# Reading a minibinder interface on a release factor methyltransferase

The target, release factor glutamine methyltransferase from Commensalibacter: MQHTETSLASLIQEGEQLLKAADIEDCRREAQLLIAAALQKSITEIFMMDKNTQLDPVLIRQYFARRAEREPFAYIVKEQGFWSLDLAVSPATLIPRADTESLIEVLLTLLPDRQKPYRFLDLGTGTGCLLLAALSEYPNAFGLGVDKIEQAALLAGANAKQCQLEKRSSFITGNWADAVQGSFDVILSNPPYIRKKELLELMPEVQAYEPMSALDGGEDGLDAYRYICNQAVDLLSDQGILILELGIKQDIEVSNIALSKGLYVVQKQHDLNGCIRALVLSRQTL

The starting design, an 87-residue minibinder: SPKKIPDSELGKYMRKILKKLEYTASKDDISYDPEKKILTIKAKDKDGNKVTIRVTDNPNGSVTVSVEGADEREAKKIERAFKRYLR

Here is the predicted structure of the unmutated complex.
């Protein structure tokens, strides 16, 4: 049961070399972040710490080994930031993506009155990230999140409690809106949209660790969009909007699916790279 | 007392985050107060609008990020970016 403490400098070098051999990009930053997480310190504190500081290496080396197997950082530390929230994550859910924040950005632009008691629906809720982020910006709103995977719905409920949003949200297990009734002012979804043949081209950590049910959009990547658009038309309130995340170059095809169901494009939201990331739809042409 | 940290690894890391936000800071605009554990960054956007970003290290390893000189929505955008990269 004897272990030797190791200097911070030596651990950074050890982690950097191990992660570089595992083809981790930005391997020095990743090693420093893993050390920070293991010590429950910020990266700033690690940068400013005396490099000769002697540390217990056991947990740090366990984190390095897991990351070297390509386990995502968010799963190792069991959390991921999204919008203004810190969310628990697990292998049952997609890790929230920064690009998905574009849906919240466009929501804030289109619904500037933060005090209205909006009713929100989130289809394919995963961690709950979209619904919970929306509820954090609209203090009088209520929302329902749905996920096909029971463990995802349970995790989203736990996240709602952690974010103190549980009194204004509910999360259920279900297949899209099959069991959903009512009228919603906003329907949000980041659905699986990757073409089945393209799943094999994903980054190794996505393929190995994140659930295929969150990624697989069928043969043409559009199965979920057909399902959602078919159901949303009867669930939107008179002024309601549907906001969908898009994969690369899917805006025309998804717009055509939406139009065939009586939904009209209100806005296309670009990310910083000029790619259309979100599509806003309504029953009315404005 | 705050000390300027030009060309340190921390300073380079902070400028990388700023670049993603379309802000810049000179070497002399980044400082760290080791007694208060506050990192201060004075930055400009492409139009010359100035912001001051302060990152305070909390005892459990979390951080508090505050932004002066930007409207609420821009300030929150900057805060989210720094929290995401600082984890």

One side of the site offers the target's Ile43, Thr44, Phe47 and Met48, bordered by Arg28 and Arg29. The binder's first helix and sheet sit here, while its second helix reaches toward the target's Trp83 and acidic Glu101 and Glu105.

All structures and outcomes here are computed, and none has been confirmed by experiment. Each round changes the binder and compares the result with the current lead, the best design up to that point.

## Helix 1 and the sheet

Q: After Tyr13Leu, is the binder predicted to attach better?

A: No, about as before. Tyr13, in helix 1, lies against the target's Arg29 and Phe47 and hydrogen-bonds to Arg29. Leucine keeps only the Phe47 contact, while binder Gly61 gains a backbone hydrogen bond to target Ser42. The tyrosine hydroxyl seems dispensable, and the starting design remains the current lead.

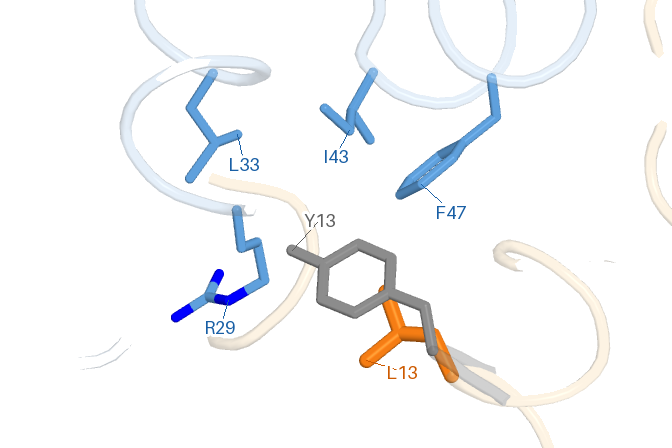
Tyr13Leu beside target Arg29, Leu33, Ile43 and Phe47, with the old side chain gray, the new one orange and target residues blue. These views use one predicted model apiece and draw its polar contacts as dashes; a bond that most other predictions lack is treated as absent in the text.

Q: Is Asp57Glu/Arg73Ile/Tyr85Leu expected to increase affinity?

A: No, a large decrease is expected, so the set is dropped. In strand 3, Glu57 keeps aspartate's hydrogen bond to target Ser42 and adds one to Thr44, but fits less closely against Ser42 and Glu45. In helix 2, Ile73 gives up the salt bridge to target Glu105 and the hydrogen bond to Thr109. Leu85, like the tyrosine, only grazes the target. No single change can be blamed.

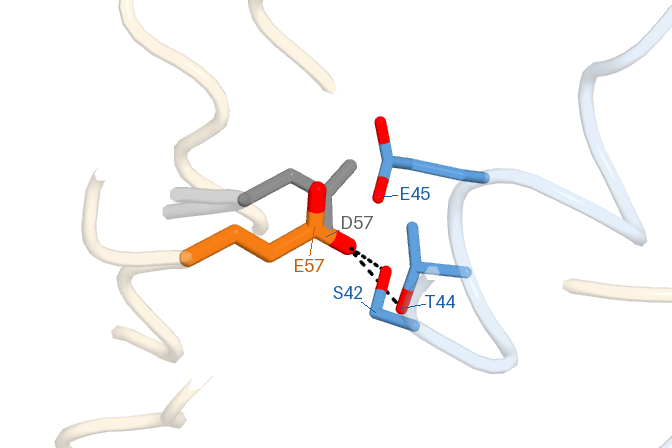
Asp57Glu with target Ser42, Thr44 and Glu45.

## Helix 2 and the Arg29 side

Q: What is the call on Tyr85Arg: keep, cut or indifferent?

A: Keep. Predicted binding improves, and this becomes the current lead. Near the end of helix 2, tyrosine brushes the target's Arg29 and Leu33, and arginine brushes Leu33 and Ile43. Elsewhere, binder Arg73 settles against target Leu108. The new side chain forms no salt bridge, and its faint contacts do little to explain the gain.

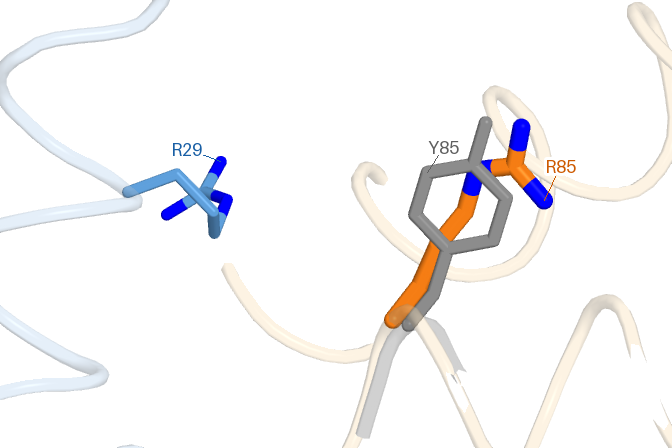
Tyr85Arg near target Arg29.

Q: Would the Glu72Asp variant outcompete the current lead?

A: Plausibly not; the predictions are evenly matched, and Glu72 stays. This helix 2 residue sits near the target's Glu137, which shares its negative charge. The shorter aspartate withdraws from the target, but removing that apparent repulsion brings no benefit.

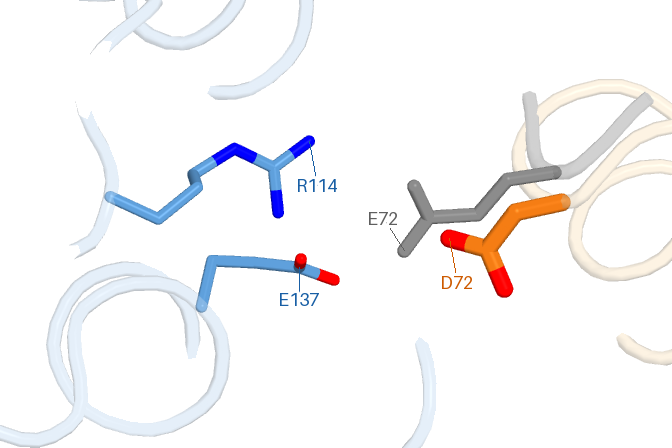
Glu72Asp with target Arg114 and Glu137.

Q: Does the modelled binder attach better after Glu9Phe/Asp57Phe/Asn60Asp?

A: No, far less well, and the set is discarded. In the current lead, Glu9 of helix 1 forms salt bridges with the target's Arg28 and Arg29, hydrogen-bonds to Gln32 and rests on Phe47. Asp57 hydrogen-bonds to target Ser42, and the loop residue Asn60 skims Gln40. Phenylalanine cannot supply those polar bonds, which may explain the loss, but the variant's placement is too uncertain to read new contacts.

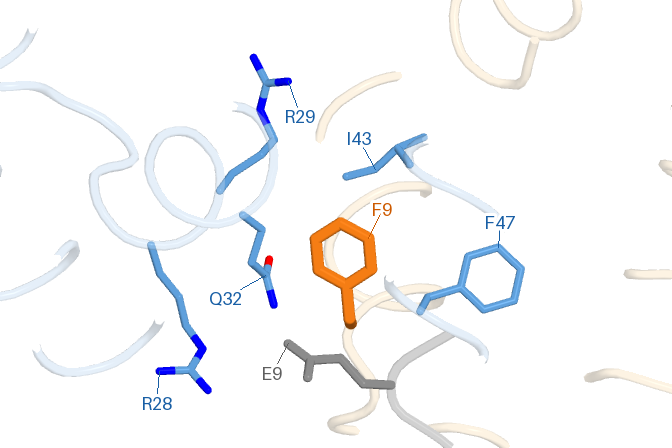
Glu9Phe among target Arg28, Arg29, Gln32, Ile43 and Phe47.

Q: Should Arg85Ile be expected to raise affinity?

A: No change is expected, and Arg85 stays. Isoleucine lightly touches the target's Arg29 and Leu33, where arginine grazes Leu33 and Ile43. Binder Leu10 loses contact with target Thr44, and binder Arg73 with Leu108. Since an uncharged residue does about as well, the earlier gain probably owes more to removing tyrosine than to adding charge.

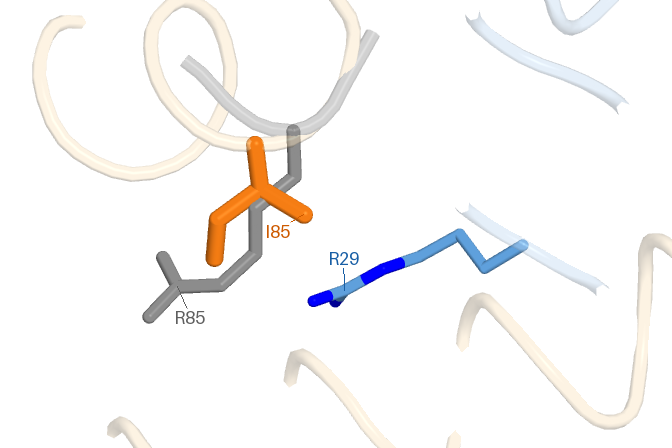
Arg85Ile near target Arg29.

## From the Glu101 edge to the sheet

Q: Keep, cut or indifferent on Arg84Asn?

A: Indifferent; predicted binding is flat, so the current lead stands. Arg84, in helix 2, forms a salt bridge with the target's Glu101. The shorter, neutral asparagine only just reaches Gly81 and Glu101. The bridge apparently adds little, as is common for charge pairs exposed to water.

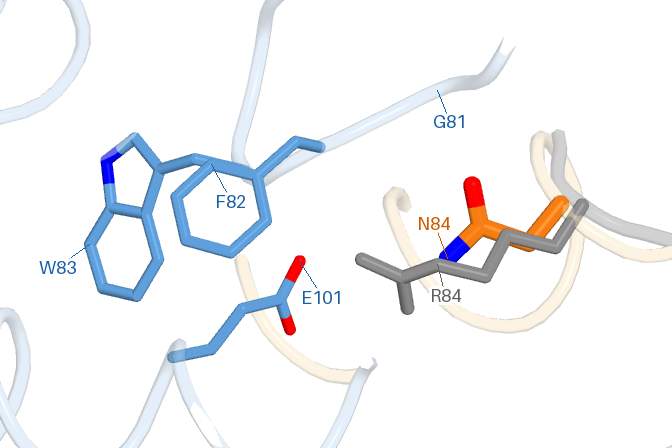
Arg84Asn with target Gly81, Phe82, Trp83 and Glu101.

Q: Could Tyr13Glu/Lys16Phe/Asp57Gln beat the current lead for the target?

A: No, it is predicted to lose by a wide margin and is set aside. Glu13 keeps the target's Phe47 but loses tyrosine's contacts with Arg29 and Ile43. Phe16, also in helix 1, gives up lysine's faint touch on Asp26. Gln57 still hydrogen-bonds to Ser42 and removes the like-charge pairing with Glu45.

The whole binder shifts, bringing its Arg85 into a salt bridge with target Asp26 and pulling its Arg73 off Glu105 and Leu108. A charge on the greasy Phe47 surface is one possible cause, though this round cannot isolate it.

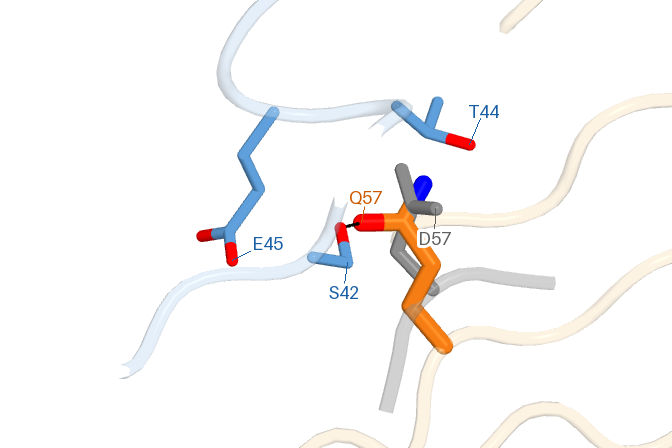
Asp57Gln with target Ser42, Thr44 and Glu45.

Q: With Ser66Thr, is the binder predicted to hold the target more tightly?

A: No, about the same, and Ser66 stays. Neither side chain at this strand 4 position makes lasting contact with the target. Threonine generally suits strands, but the extra methyl group has nothing on the target to engage.

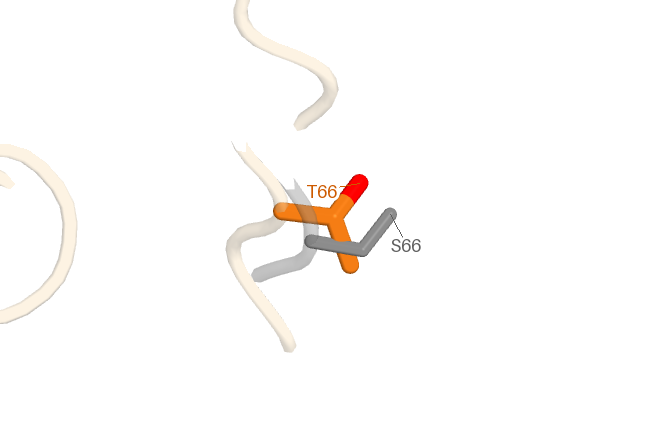
Ser66Thr, with no target residue close enough to draw.

Q: Is higher affinity expected from Arg84His?

A: No, it is expected to stay level, and Arg84 remains. Histidine trades the salt bridge with target Glu101 for contact with Gly81 and a hydrogen bond to the Trp83 backbone. Binder Arg73 also leaves target Leu108. Together with the asparagine result, this suggests that position 84 accepts quite different polar side chains.

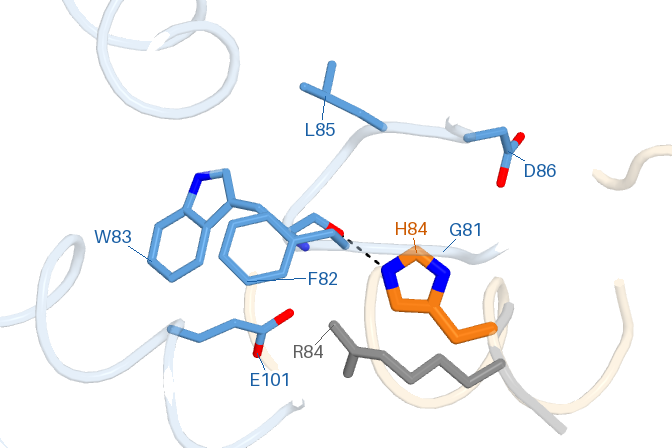
Arg84His with target Gly81, Phe82, Trp83, Leu85, Asp86 and Glu101.

## The Thr44 and Met48 patch and its surroundings

Q: What is the verdict on Tyr32Leu/Glu72Asp/Arg80Lys: keep, cut or indifferent?

A: Cut; predicted binding worsens sharply. Tyr32, in strand 1, spans the target's Thr44 and Met48, whereas leucine reaches only Met48. Asp72 again withdraws from Glu137. In helix 2, Lys80 preserves arginine's contact with target Trp83 and its salt bridges to Glu101 and Glu105, though binder Arg73 loosens its hold nearby.

Glu72Asp is neutral alone and Lys80 keeps the charge pairs, so the lost aromatic ring is a reasonable but unproven suspect.

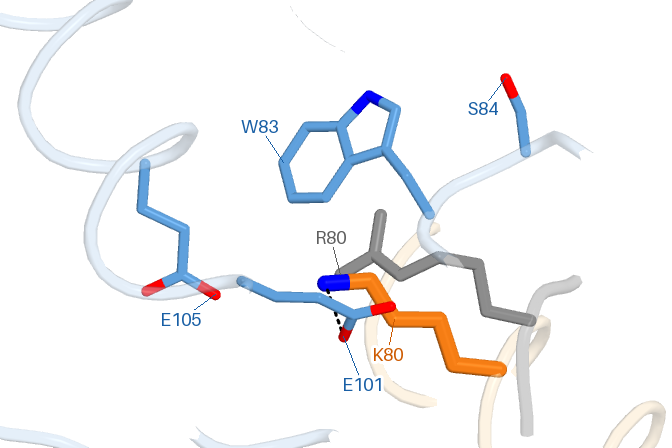
Arg80Lys with target Trp83, Ser84, Glu101 and Glu105.

Q: Would Tyr32Gln/Lys76Asn/Arg87Tyr win the target from the current lead?

A: No, the prediction is that it would lose, so it goes no further. Gln32 keeps the target's Met48 but not Thr44, and binder Leu10 slips off Met48. Asn76, in helix 2, loses lysine's salt bridge to target Glu137. At the binder's tail, Tyr87 swaps a salt bridge to Glu79 for a glancing touch on Ser42. Poorer packing, lost charge pairs or both could be responsible.

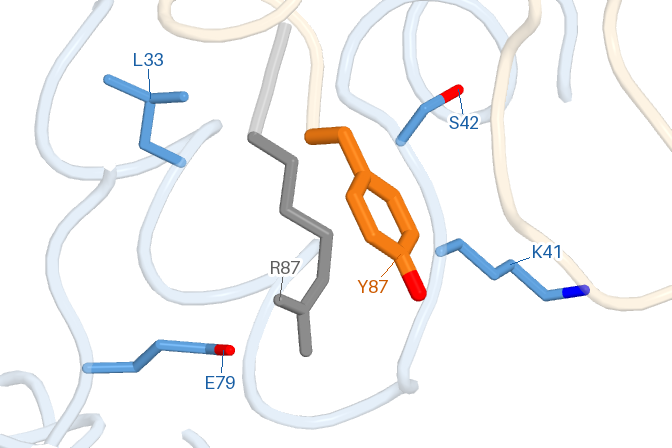
Arg87Tyr with target Leu33, Lys41, Ser42 and Glu79.

Q: After Lys16Tyr/Gly61Asn/Leu86Trp, does the binder attach better in the model?

A: No, much less well, and the current lead stays. Tyr16 leans on the target's Arg29 instead of brushing Asp26. In strand 4, Gly61 skims target Gln40, Lys41 and Ser42, but asparagine reaches only Gln40. At the end of helix 2, Trp86 covers Ile43 and Thr44 but loses leucine's backbone hydrogen bond to Ile43.

Binder Asp57 also loses its packing against Thr44 and Glu45. The added bulk may crowd this closely fitted region.

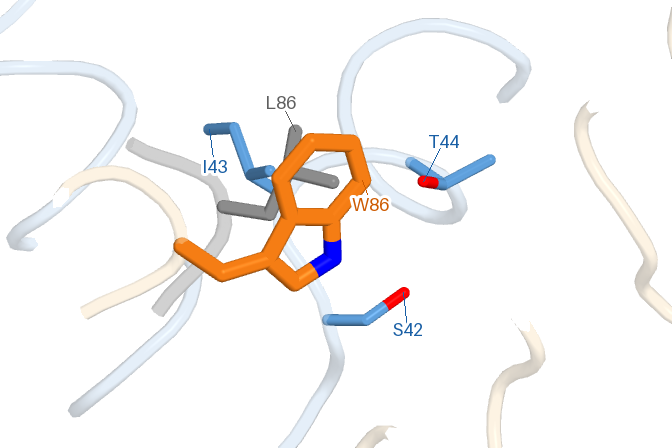
Leu86Trp with target Ser42, Ile43 and Thr44.

Q: Is Leu10Val/Tyr32Ile/Lys76Tyr expected to strengthen binding?

A: No, a steep drop is expected, and the set is rejected. Leu10, in helix 1, covers the target's Thr44, Phe47 and Met48, while the shorter valine reaches only Phe47. Ile32 keeps Met48 and loses Thr44. Tyr76 forfeits the salt bridge to Glu137, and binder Arg87 loses its bridge to Glu79. Thinner coverage of the hydrophobic patch is a likely contributor.

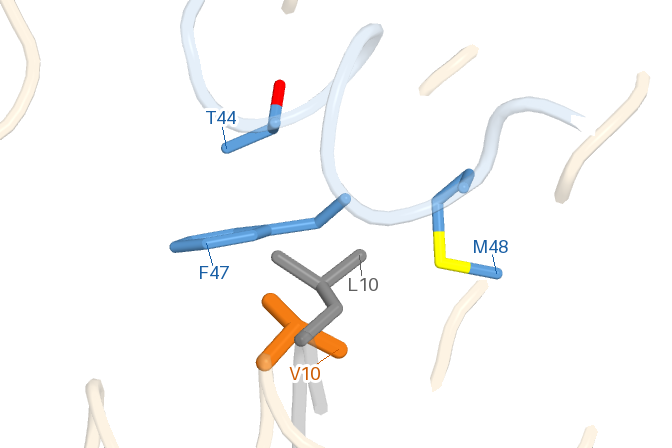
Leu10Val against target Thr44, Phe47 and Met48.

## The polar rim and the Phe47 face

Q: Keep, cut or indifferent on Ser8Asp/Lys37Gly/Arg73Pro?

A: Keep; predicted binding improves, making this the current lead. Loop position 8 stays clear of the target with either residue. Gly37, in strand 2, gives up a salt bridge to target Glu45. Pro73 gives up all of arginine's contacts with Glu105, Leu108 and Thr109.

Elsewhere, binder Asn60 and Ser62 gain hydrogen bonds to target Glu79 and Asp86, respectively. Binder Asp57 nestles against Ser42, while it and Leu10 ease off Thr44. Proline and glycine both alter backbone preferences, so the binder may seat itself a little differently, but no one change can take the credit.

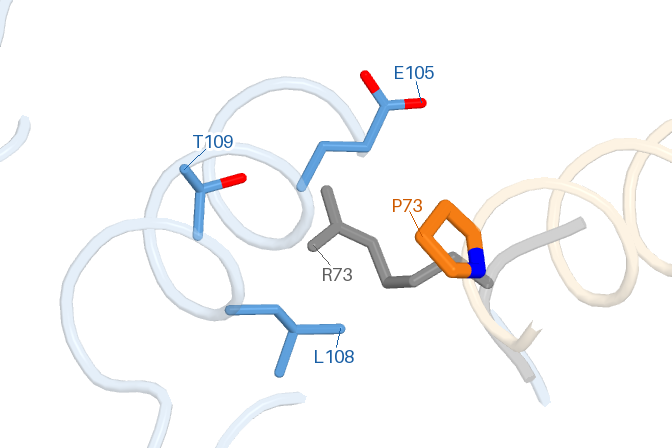
Arg73Pro with target Glu105, Leu108 and Thr109.

Q: Would Tyr13Glu/Leu39Glu/Ser62Ala outcompete the current lead?

A: No, it is predicted to fall far behind and is not carried forward. In the current lead, Tyr13 rests on the target's Arg29 and Phe47, Leu39 of strand 2 grazes Thr44, and Ser62 of strand 4 hydrogen-bonds to Asp86. The variant cannot be placed reliably on the target. Charging hydrophobic positions and removing serine's hydroxyl could each contribute.

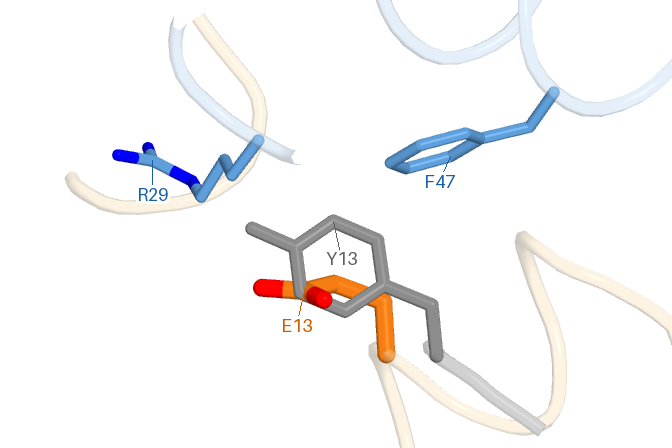
Tyr13Glu with target Arg29 and Phe47.

## What the target wants

The best design carries Tyr85Arg and Ser8Asp/Lys37Gly/Arg73Pro. It is predicted to bind far better than the start, with a confidently modelled interface.

Its sequence: SPKKIPDDELGKYMRKILKKLEYTASKDDISYDPEKGILTIKAKDKDGNKVTIRVTDNPNGSVTVSVEGADEPEAKKIERAFKRRLR

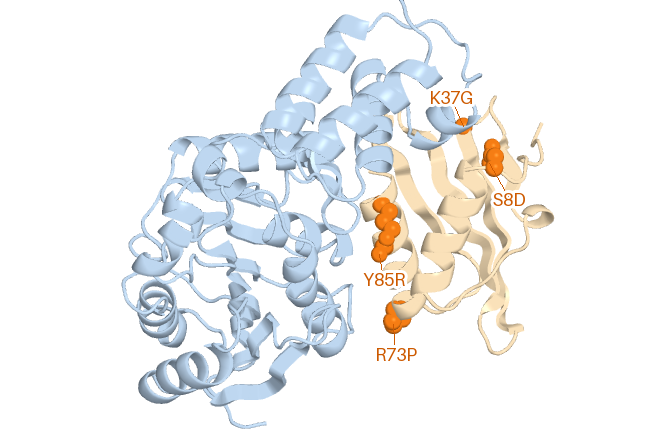
The final complex, with the target pale blue, the binder pale orange and side chains that differ from the start as orange spheres.

The predictions favor broad hydrophobic coverage of the target's Ile43, Thr44, Phe47 and Met48, supplied by binder Leu10, Tyr13, Tyr32 and Leu86. Leucine also serves at position 13. Every variant with glutamate there, or without Tyr32, fares worse, though always alongside other changes.

Around that patch, the favored design pairs binder Glu9 with target Arg28 and Arg29, and keeps a short Asp57 hydrogen-bonded to Ser42. Every larger replacement at 57 belongs to a set with a large predicted loss. Binder Asn60 and Ser62 offer hydrogen bonds to Glu79 and Asp86, while positive Lys76, Arg80, Lys83 and Arg87 meet the target's acidic surface. These assignments rest on contacts and grouped changes rather than single tests.

Some salt bridges look optional: position 84 accepts asparagine or histidine, and the best design does without Lys37 and Arg73. At 85, the predictions favor arginine over tyrosine, with isoleucine about as good as arginine. They advise most against combinations that shrink or charge the hydrophobic face, or add bulk beside the target's Ser42 and Ile43.